Scientist: The target is the small subunit of assimilatory nitrite reductase [NAD(P)H], possibly just one domain of it.

Target sequence: MAGWEAVCRVGEIPEGEGRTFRIRGLEVAVFNDGGRFSAILDRCPHAGGSLGSGWVEDGTAVCPLHYWRFRLDDGRCVAGGGGGVPGFDCEVRDGRVWLST

Starting antibody Fv: VH: QVQLQQSGPELVRPGVSVKISCKGSGHTAPVDLMHWVRQSHVKSLEWIGVIHLNTGETNYNQRFKGKATMTVDKSSSTAYLELARLTSEDSAIYYCSRFTVPGGRISRYWGQGTTLTVSS VL: DIMLTQSPLSLPVSLGDQASISCRSSQGLLYSEGYNSLEWYLQKPGQSPKLLIYKASNRASGVPDRFSGSGSGTDFILKISRVEAEDLGVYYCFQGFPDQFTFGGGTKLEIK

The two are predicted to dock like this:
Amino acid sequence: MAGWEAVCRVGEIPEGEGRTFRIRGLEVAVFNDGGRFSAILDRCPHAGGSLGSGWVEDGTAVCPLHYWRFRLDDGRCVAGGGGGVPGFDCEVRDGRVWLST
Amino acid sequence: QVQLQQSGPELVRPGVSVKISCKGSGHTAPVDLMHWVRQSHVKSLEWIGVIHLNTGETNYNQRFKGKATMTVDKSSSTAYLELARLTSEDSAIYYCSRFTVPGGRISRYWGQGTTLTVSS
Amino acid sequence: DIMLTQSPLSLPVSLGDQASISCRSSQGLLYSEGYNSLEWYLQKPGQSPKLLIYKASNRASGVPDRFSGSGSGTDFILKISRVEAEDLGVYYCFQGFPDQFTFGGGTKLEIK
């Protein structure tokens, strides 16, 4: 897959959790939401907190320090000061999670 | 089985500092947060702040900035709350509360509380 | 500042009664996003608080099904269908709005 990079195995991200990966100079948070994997930029625009260190609720990534919430499907801020974070294409293939930058 | 063990009661004079400890289990989950809360007769429950046990990053209630400092020692699995320039208004029971999300399910445990009495 | 107002402050009951406890938030932004961060806690005498309900209506592990939470927006209710002696104590609501974490003032459930 040209322009794609495998970041982990599926089982390395438990249900409802996220992990942060560094890819081409970006920190990208990948979340497991009911077996569906989504990727957004890791740093919360509010105070620079790591979204990948938070959890998933109701299709959103939750910042663990301030409870700002970002929709996993498009990165929109749905609880907090507005705005959003960029999303990334994310696929599961051959038991691995792939990111497109 | 005990999940959070807090340090014992403190009786202190106004103007000093105190450091309360909260020791958890030895393992660390990726989402692992320690909240600090106090309870007084007059004000009931007040949220002090949260520290991420893996990153050391913090968020404080604005009313406790300058009063409270949260730290963590990963080697001992112990979180700390330091309270400065104590007054009688700081007399309360101080709780630590651990928040994790194993398998997407919220798990929250509380310490037994640490009674702080500040008397002149 | 977001305030949580509980009512009643004291709720005298007989064992076996139904009980309802109200929590009102001064700010209603949560419901417009379909998002509820409201929690309910019970503090029994001499004990630390224990989580009963999270996300307004989800029972925590080990919580009996006689406890139910409902509501959205600004108005939330905890119901106990048949009060038992072990349910006596002080009930608190808690709201984790972005950047603002607050408790309600408490409702004491006690015997008449």
């Amino acid at each position: 897959m040209a322009g794609w990079e495998a970041v982990c195995r599926v089982g390395e991200i438990p249900e409802g959790e996220g992990r942060t990966f560094r890819i081409r100079g970006l920190e990208v948070a990948v979340f497991n939401d009911g077996g569906r994997f989504s990727a957004i930029l890791d740093r919360c625009p509010h105070a620079g907190g790591s979204l990948g260190s938070g959890w998933v609720e109701d299709g959103t990534a939750v910042c663990p320090l301030h409870y700002w919430r970002f929709r996993l499907d498009d990165g929109r801020c749905v609880a907090g000061g507005g705005g959003g974070v960029p999303g990334f294409d994310c696929e599961v293939r051959d038991g691995r999670v792939w990111l497109s930058t | 089985q005990v999940q959070l063990q807090q340090s014992g009661p403190e009786l202190v004079r106004p103007g000093v500092s105190v450091k309360i400890s909260c020791k958890g289990s030895g393992h660390t989950a990726p989402v692992d947060l320690m909240h600090w809360v106090r309870q007084s007769h007059v004000k009931s429950l007040e949220w002090i702040g949260v520290i991420h046990l893996n990153t050391g990053e913090t968020n404080y209630n604005q009313r406790f900035k300058g009063k409270a400092t949260m730290t963590v020692d990963k080697s001992s699995s112990t979180a700390y709350l330091e309270l400065a320039r104590l007054t009688s208004e700081d007399s309360a029971i101080y709780y630590c509360s651990r928040f994790t999300v194993p398998g997407g399910r919220i798990s929250r445990y509380w310490g037994q509380g640490t009674t702080l009495t500040v008397s002149s | 500042d977001i305030m949580l107002t509980q009512s009643p402050l004291s709720l005298p009951v007989s064992l076996g009664d139904q009980a309802s406890i109200s929590c009102r938030s001064s700010q209603g932004l949560l419901y417009s996003e379909g998002y509820n961060s409201l929690e309910w806690y019970l503090q029994k005498p001499g004990q630390s608080p224990k989580l009963l309900i999270y996300k307004a209506s989800n029972r925590a592990s080990g919580v009996p099904d006689r406890f139910s939470g409902s509501g959205s927006g600004t108005d939330f209710i905890l119901k106990i269908s048949r009060v038992e002696a072990e349910d006596l104590g002080v009930y608190y609501c808690f709201q984790g709005f972005p950047d603002q974490f607050t408790f309600g003032g408490g409702t004491k459930l006690e015997i008449k």

Where does it sit?

Colleague: Across loops, strand residues and a short helix, including target Arg19, Arg43, Ser53 to Trp55 and Pro64 to Arg69. Numbering runs sequentially along each chain. Antibody residues carry VH or VL; all others are the target's. Every structure and outcome here is a computed estimate, with nothing measured.

Scientist: Real talk, is VH p.Glu57Gln/p.Asn59Val bad news for binding?

Colleague: Yes, predicted binding suffers badly, and no reliable pose emerges. In CDR-H2, VH Glu57 forms a salt bridge with Arg43, and VH Asn59 hydrogen-bonds to Leu65's backbone. Glutamine lacks the charge and valine the polar group; either loss could be responsible.

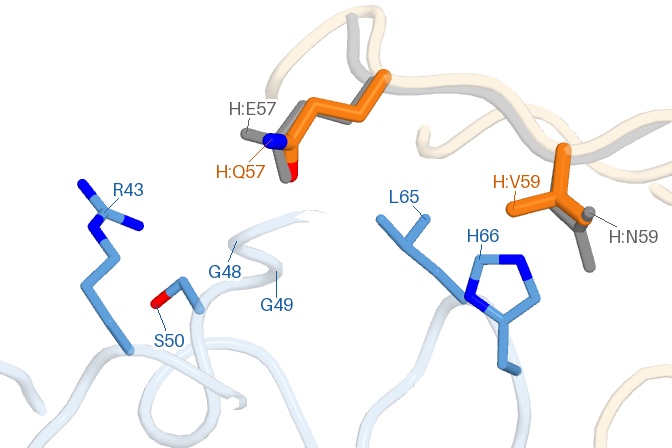
VH p.Glu57Gln/p.Asn59Val near Arg43, Leu65 and His66, with old side chains gray, new ones orange and target residues blue. Only one of the repeated predictions is pictured each time, with dashes for its possible hydrogen bonds; only those that persist from model to model count as bonds in the text.

Scientist: Does VH p.Pro30Lys disrupt association?

Colleague: No, modelled association is about the same, so the incumbent, our best design so far, stays. Both residues rest against Arg19 from CDR-H1, and lysine's nearby positive charge seems tolerated.

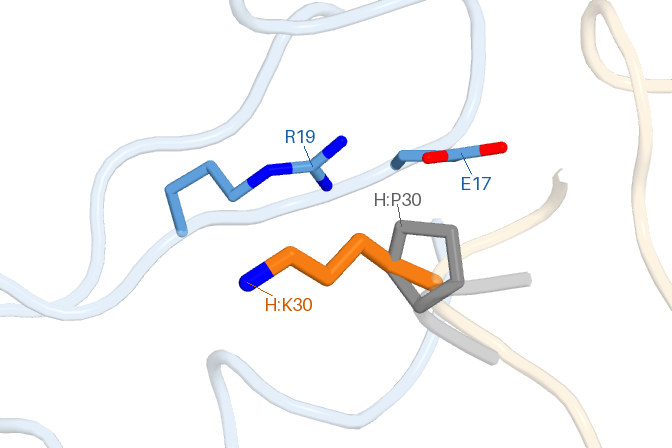
VH p.Pro30Lys beside Glu17 and Arg19.

Scientist: Does the VH p.Pro30His variant lose affinity?

Colleague: No, it gains a lot of predicted affinity and becomes the incumbent. Where proline only packs, histidine hydrogen-bonds to Arg19 and the Gly18 and Gly52 backbones. Its ring can both donate and accept, which probably suits this polar pocket.

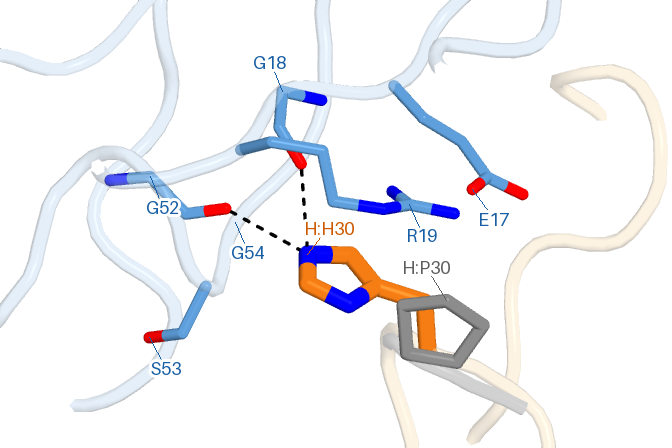
VH p.Pro30His with Gly18, Arg19 and Gly52.

Scientist: What consequence does VH p.Phe99Ala have?

Colleague: Predicted binding strengthens, and the edit is kept. This CDR-H3 position gives up its packing on Trp55, while VL Asp99 gains a hydrogen bond to His46. Removing bulk may let the antibody settle better.

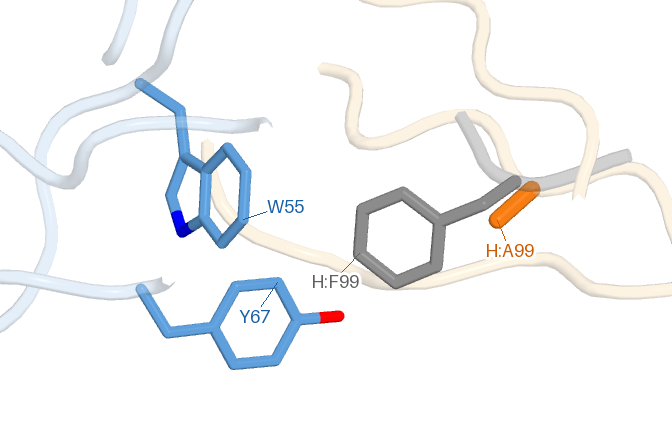
VH p.Phe99Ala near Trp55 and Tyr67.

Scientist: Is VH p.Ile106Arg bad news?

Colleague: No, it's neutral in the prediction, and isn't kept. Isoleucine in CDR-H3 has no lasting contact. Arginine pairs with target Glu57 but approaches positive Arg69, and VL Lys55 loses its own bridge to that glutamate, so the effects may cancel.

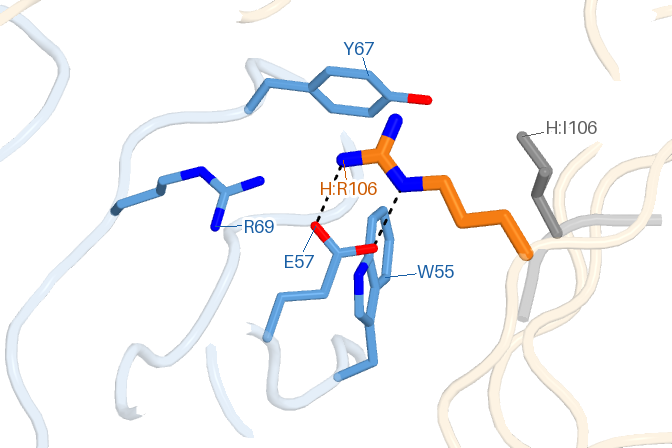
VH p.Ile106Arg near target Glu57 and Arg69.

Scientist: Does VH p.Leu33Phe disrupt association?

Colleague: Yes, modelled association is severely disrupted. Leucine in CDR-H1 packs against Pro64; phenylalanine also reaches Trp55, while VL Tyr31 leaves Val78. Despite the added contact, the ring may be too bulky, shifting the fit.

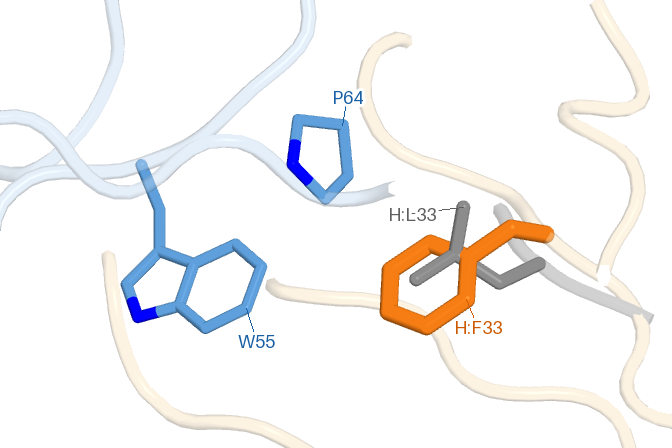
VH p.Leu33Phe beside Trp55 and Pro64.

Scientist: Does VH p.Ala29Phe/p.His30Pro lose affinity?

Colleague: Yes, much predicted affinity is lost. Neither residue at VH 29 holds a target contact, and proline gives up histidine's backbone hydrogen bonds, touching only Glu17. That fits the earlier round, though phenylalanine may contribute.

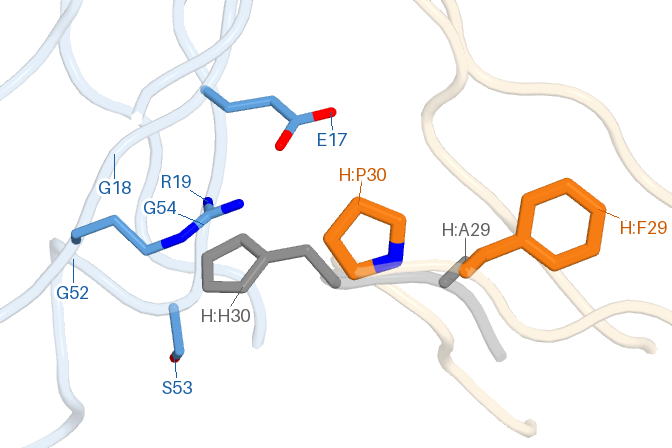
VH p.Ala29Phe/p.His30Pro near Glu17, Gly18 and Gly52.

Scientist: What follows from VH p.Thr55Asp with VL p.Tyr31Asn?

Colleague: Predicted binding becomes far weaker, without a dependable pose. VH Thr55 only grazes Ser53, whereas VL Tyr31 in CDR-L1 lies against Val78 and Ala79. Losing that ring or adding the charge could hurt; this round can't separate them.

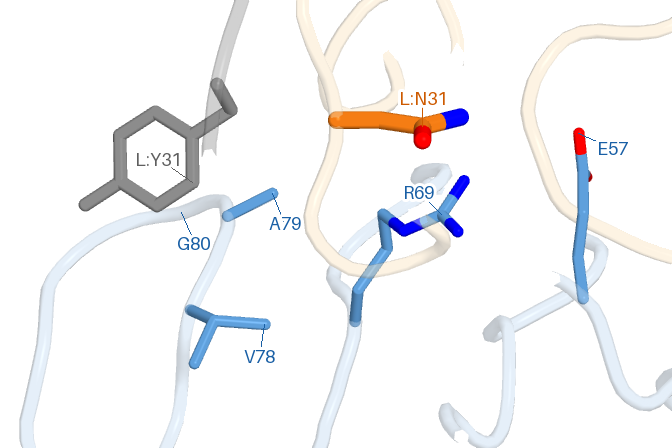
VL p.Tyr31Asn laid onto the earlier design's pose, near Val78 and Ala79.

Scientist: Is VH p.Ile106Arg with VL p.Ser37Asp bad news?

Colleague: No, good news: predicted binding rises, and both join the incumbent. The arginine again bridges to target Glu57. In CDR-L1, aspartate touches Tyr67 where serine had no steady partner. VL Glu33 gains bridges to Arg71 and Arg76, though VL Asp99 loses hydrogen bonds to His66 and Trp68. Since arginine alone is neutral, aspartate seems to make the difference, possibly by balancing nearby positive charge.

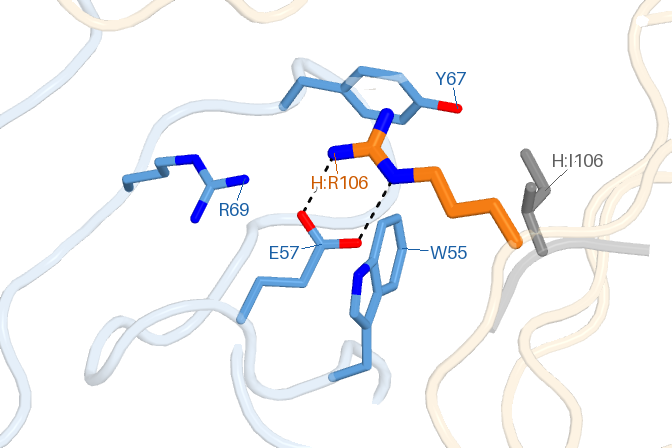
VH p.Ile106Arg with target Glu57, Tyr67 and Arg69.

Scientist: Does VL p.Phe97Leu disrupt association?

Colleague: No, modelled association is essentially unaffected, and the incumbent stands. This CDR-L3 position trades packing on Gly80 for Trp68 and Ala79, while VL Glu33 loses both bridges. Either hydrophobic residue seems to serve.

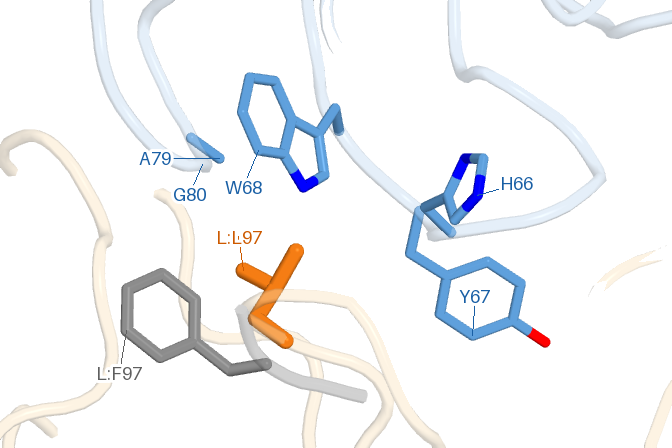
VL p.Phe97Leu near Trp68, Ala79 and Gly80.

Scientist: Does VL p.Phe101Gly lose affinity?

Colleague: Yes, predicted affinity falls. The CDR-L3 ring covers Leu65, His66 and Tyr67. Glycine contacts none of them, presumably leaving a gap.

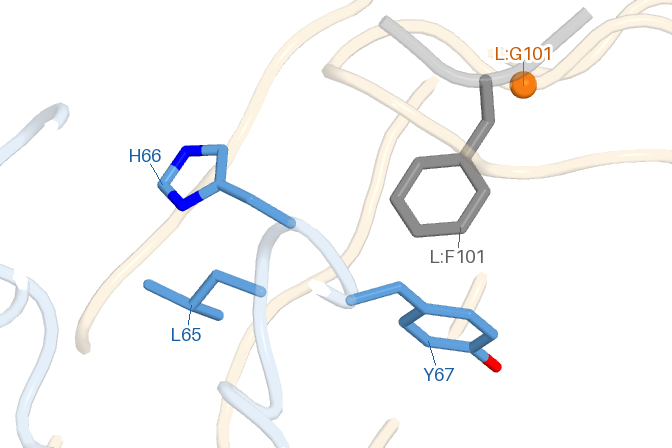
VL p.Phe101Gly beside Leu65, His66 and Tyr67.

Scientist: What does VH p.Glu57Leu do to binding?

Colleague: It is expected to weaken. Glutamate bridges to Arg43 and hydrogen-bonds to Ser50's backbone. Leucine can do neither and merely brushes the surface, suggesting that the carboxylate matters.

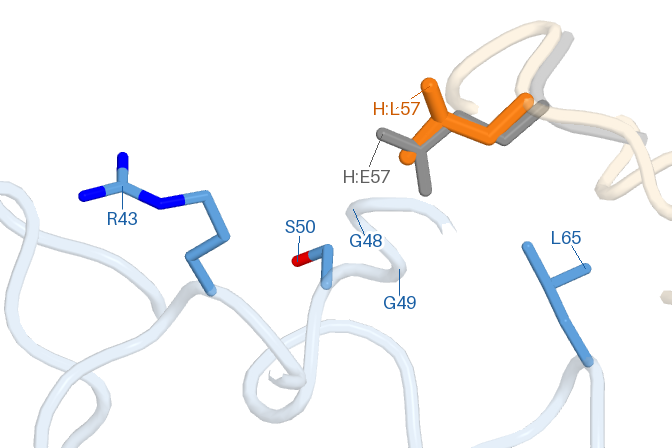
VH p.Glu57Leu near Arg43 and Ser50.

Scientist: Is VL p.Tyr35Asp bad news?

Colleague: Yes, predicted binding suffers. Tyrosine in CDR-L1 both packs against Arg69 and hydrogen-bonds to it. Aspartate has the complementary charge but makes no lasting contact, probably because it is too short.

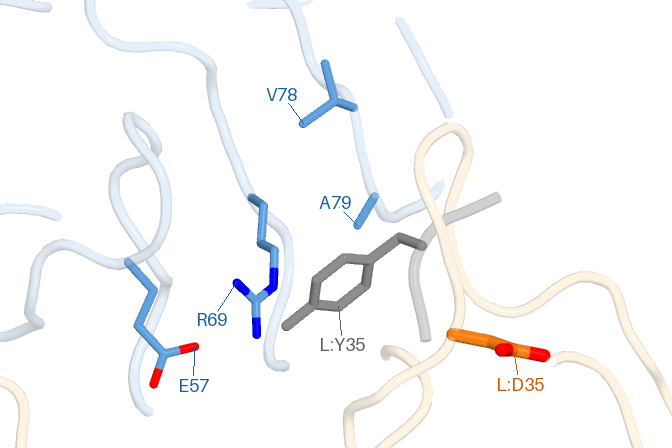
VL p.Tyr35Asp near Arg69.

Scientist: Does VH p.His52Asp disrupt association?

Colleague: Yes, drastically in the model. Histidine in CDR-H2 hydrogen-bonds to Ser53's backbone and nestles against Ser53 and Pro64. Aspartate hardly reaches them, so both the ring and its bond likely matter.

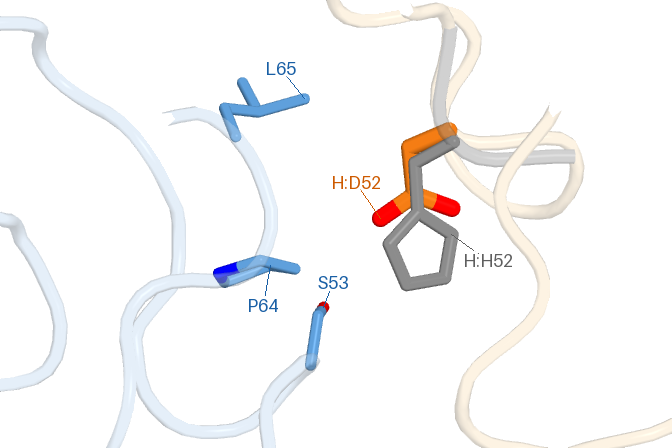
VH p.His52Asp with Ser53, Pro64 and Leu65.

Scientist: Does VH p.His30Lys with VL p.Phe97Leu lose affinity?

Colleague: Yes, predicted affinity drops. Lysine forfeits histidine's hydrogen bonds and puts positive charge beside Arg19, while leucine packs on Tyr67 and Trp68. Leucine alone is neutral, which points to the loss of histidine.

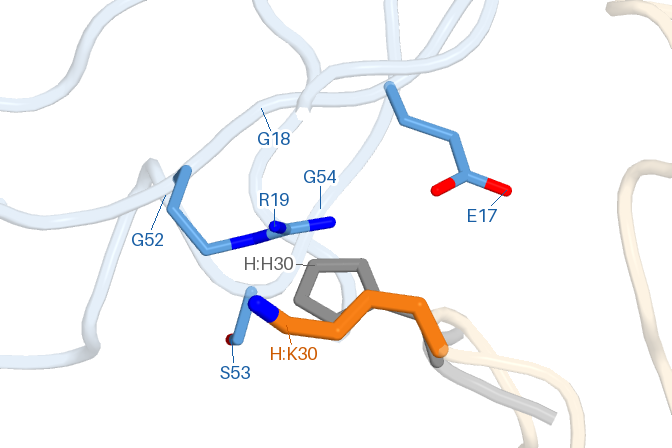
VH p.His30Lys near Gly18, Arg19 and Gly52.

Scientist: What consequence does VH p.Leu33Lys/p.Glu57Asp have?

Colleague: Computed binding becomes much weaker, and the pose is uncertain. Lysine puts charge where leucine meets nonpolar Pro64, and aspartate may be too short for Arg43. Neither edit is isolated.

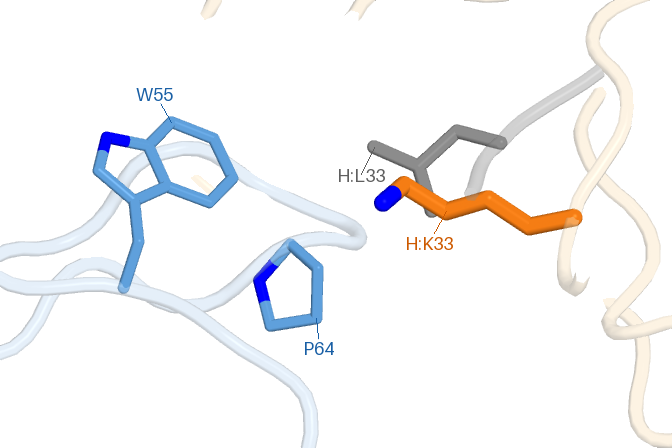
VH p.Leu33Lys laid onto the earlier design's pose, near Trp55 and Pro64.

Scientist: Is VH p.Val50Arg bad news?

Colleague: Yes, predicted binding suffers heavily, with no trustworthy pose. Valine in CDR-H2 sits against Leu65, a hydrophobic contact that probably can't accommodate a long, charged side chain.

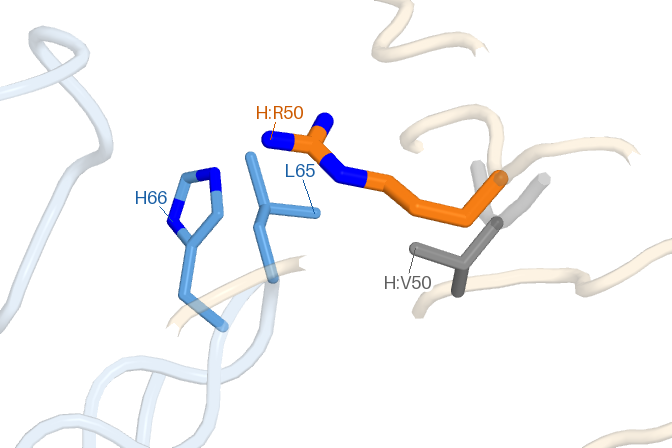
VH p.Val50Arg laid onto the earlier design's pose, beside Leu65 and His66.

Scientist: Does VH p.His30Pro/p.Ala99Phe disrupt association?

Colleague: Yes, modelled association weakens. Phenylalanine regains Trp55, but proline loses the hydrogen bonds to Gly18, Arg19 and Gly52. This reverses two earlier gains, and their shares can't be separated here.

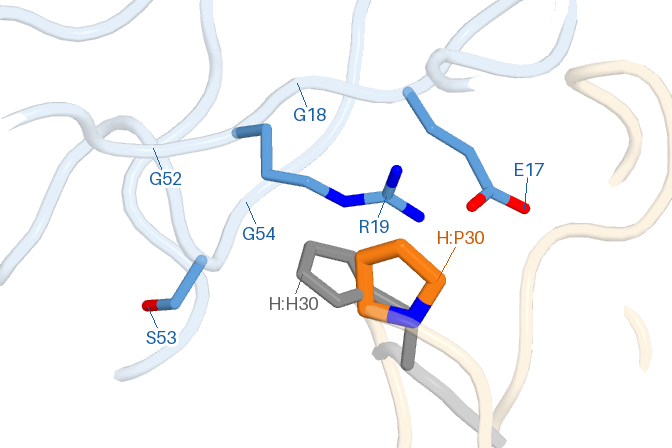
VH p.His30Pro near Gly18, Arg19 and Gly52.

Scientist: Which design is best overall?

Colleague: The one carrying VH p.Pro30His/p.Phe99Ala/p.Ile106Arg and VL p.Ser37Asp. It is predicted to bind far better than the start, with a confidently modelled interface.

Its sequence: VH: QVQLQQSGPELVRPGVSVKISCKGSGHTAHVDLMHWVRQSHVKSLEWIGVIHLNTGETNYNQRFKGKATMTVDKSSSTAYLELARLTSEDSAIYYCSRATVPGGRRSRYWGQGTTLTVSS VL: DIMLTQSPLSLPVSLGDQASISCRSSQGLLYSEGYNDLEWYLQKPGQSPKLLIYKASNRASGVPDRFSGSGSGTDFILKISRVEAEDLGVYYCFQGFPDQFTFGGGTKLEIK

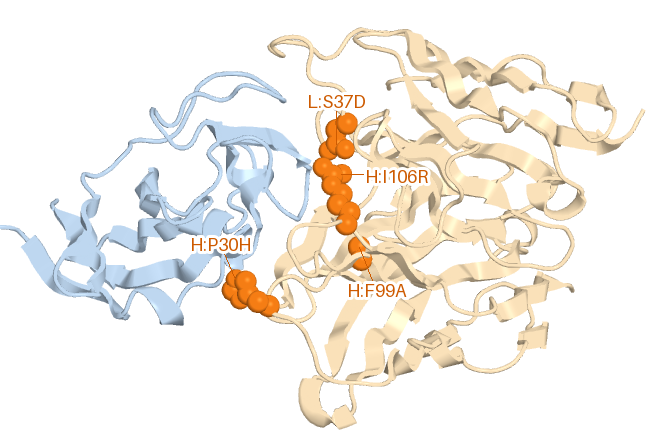
The whole final complex, target pale blue and antibody pale orange, with side chains that differ from the start as orange spheres.

Scientist: So what does this target want from a binder?

Colleague: The predictions favor histidines at VH 30 and VH 52 for hydrogen bonds to the target's backbone, and glutamate at VH 57 for Arg43. They favor modest hydrophobic residues at VH 33 and VH 50 against Pro64 and Leu65, phenylalanine at VL 101 over Leu65 to Tyr67, and tyrosine at VL 35 against Arg69. A small residue suits VH 99, and aspartate at VL 37 helps alongside VH Arg106, while VL 97 accepts phenylalanine or leucine.

They disfavor extra bulk or charge against Pro64 and Leu65, and replacing well-packed rings with glycine or aspartate. An added contact or salt bridge is no guarantee of better predicted binding.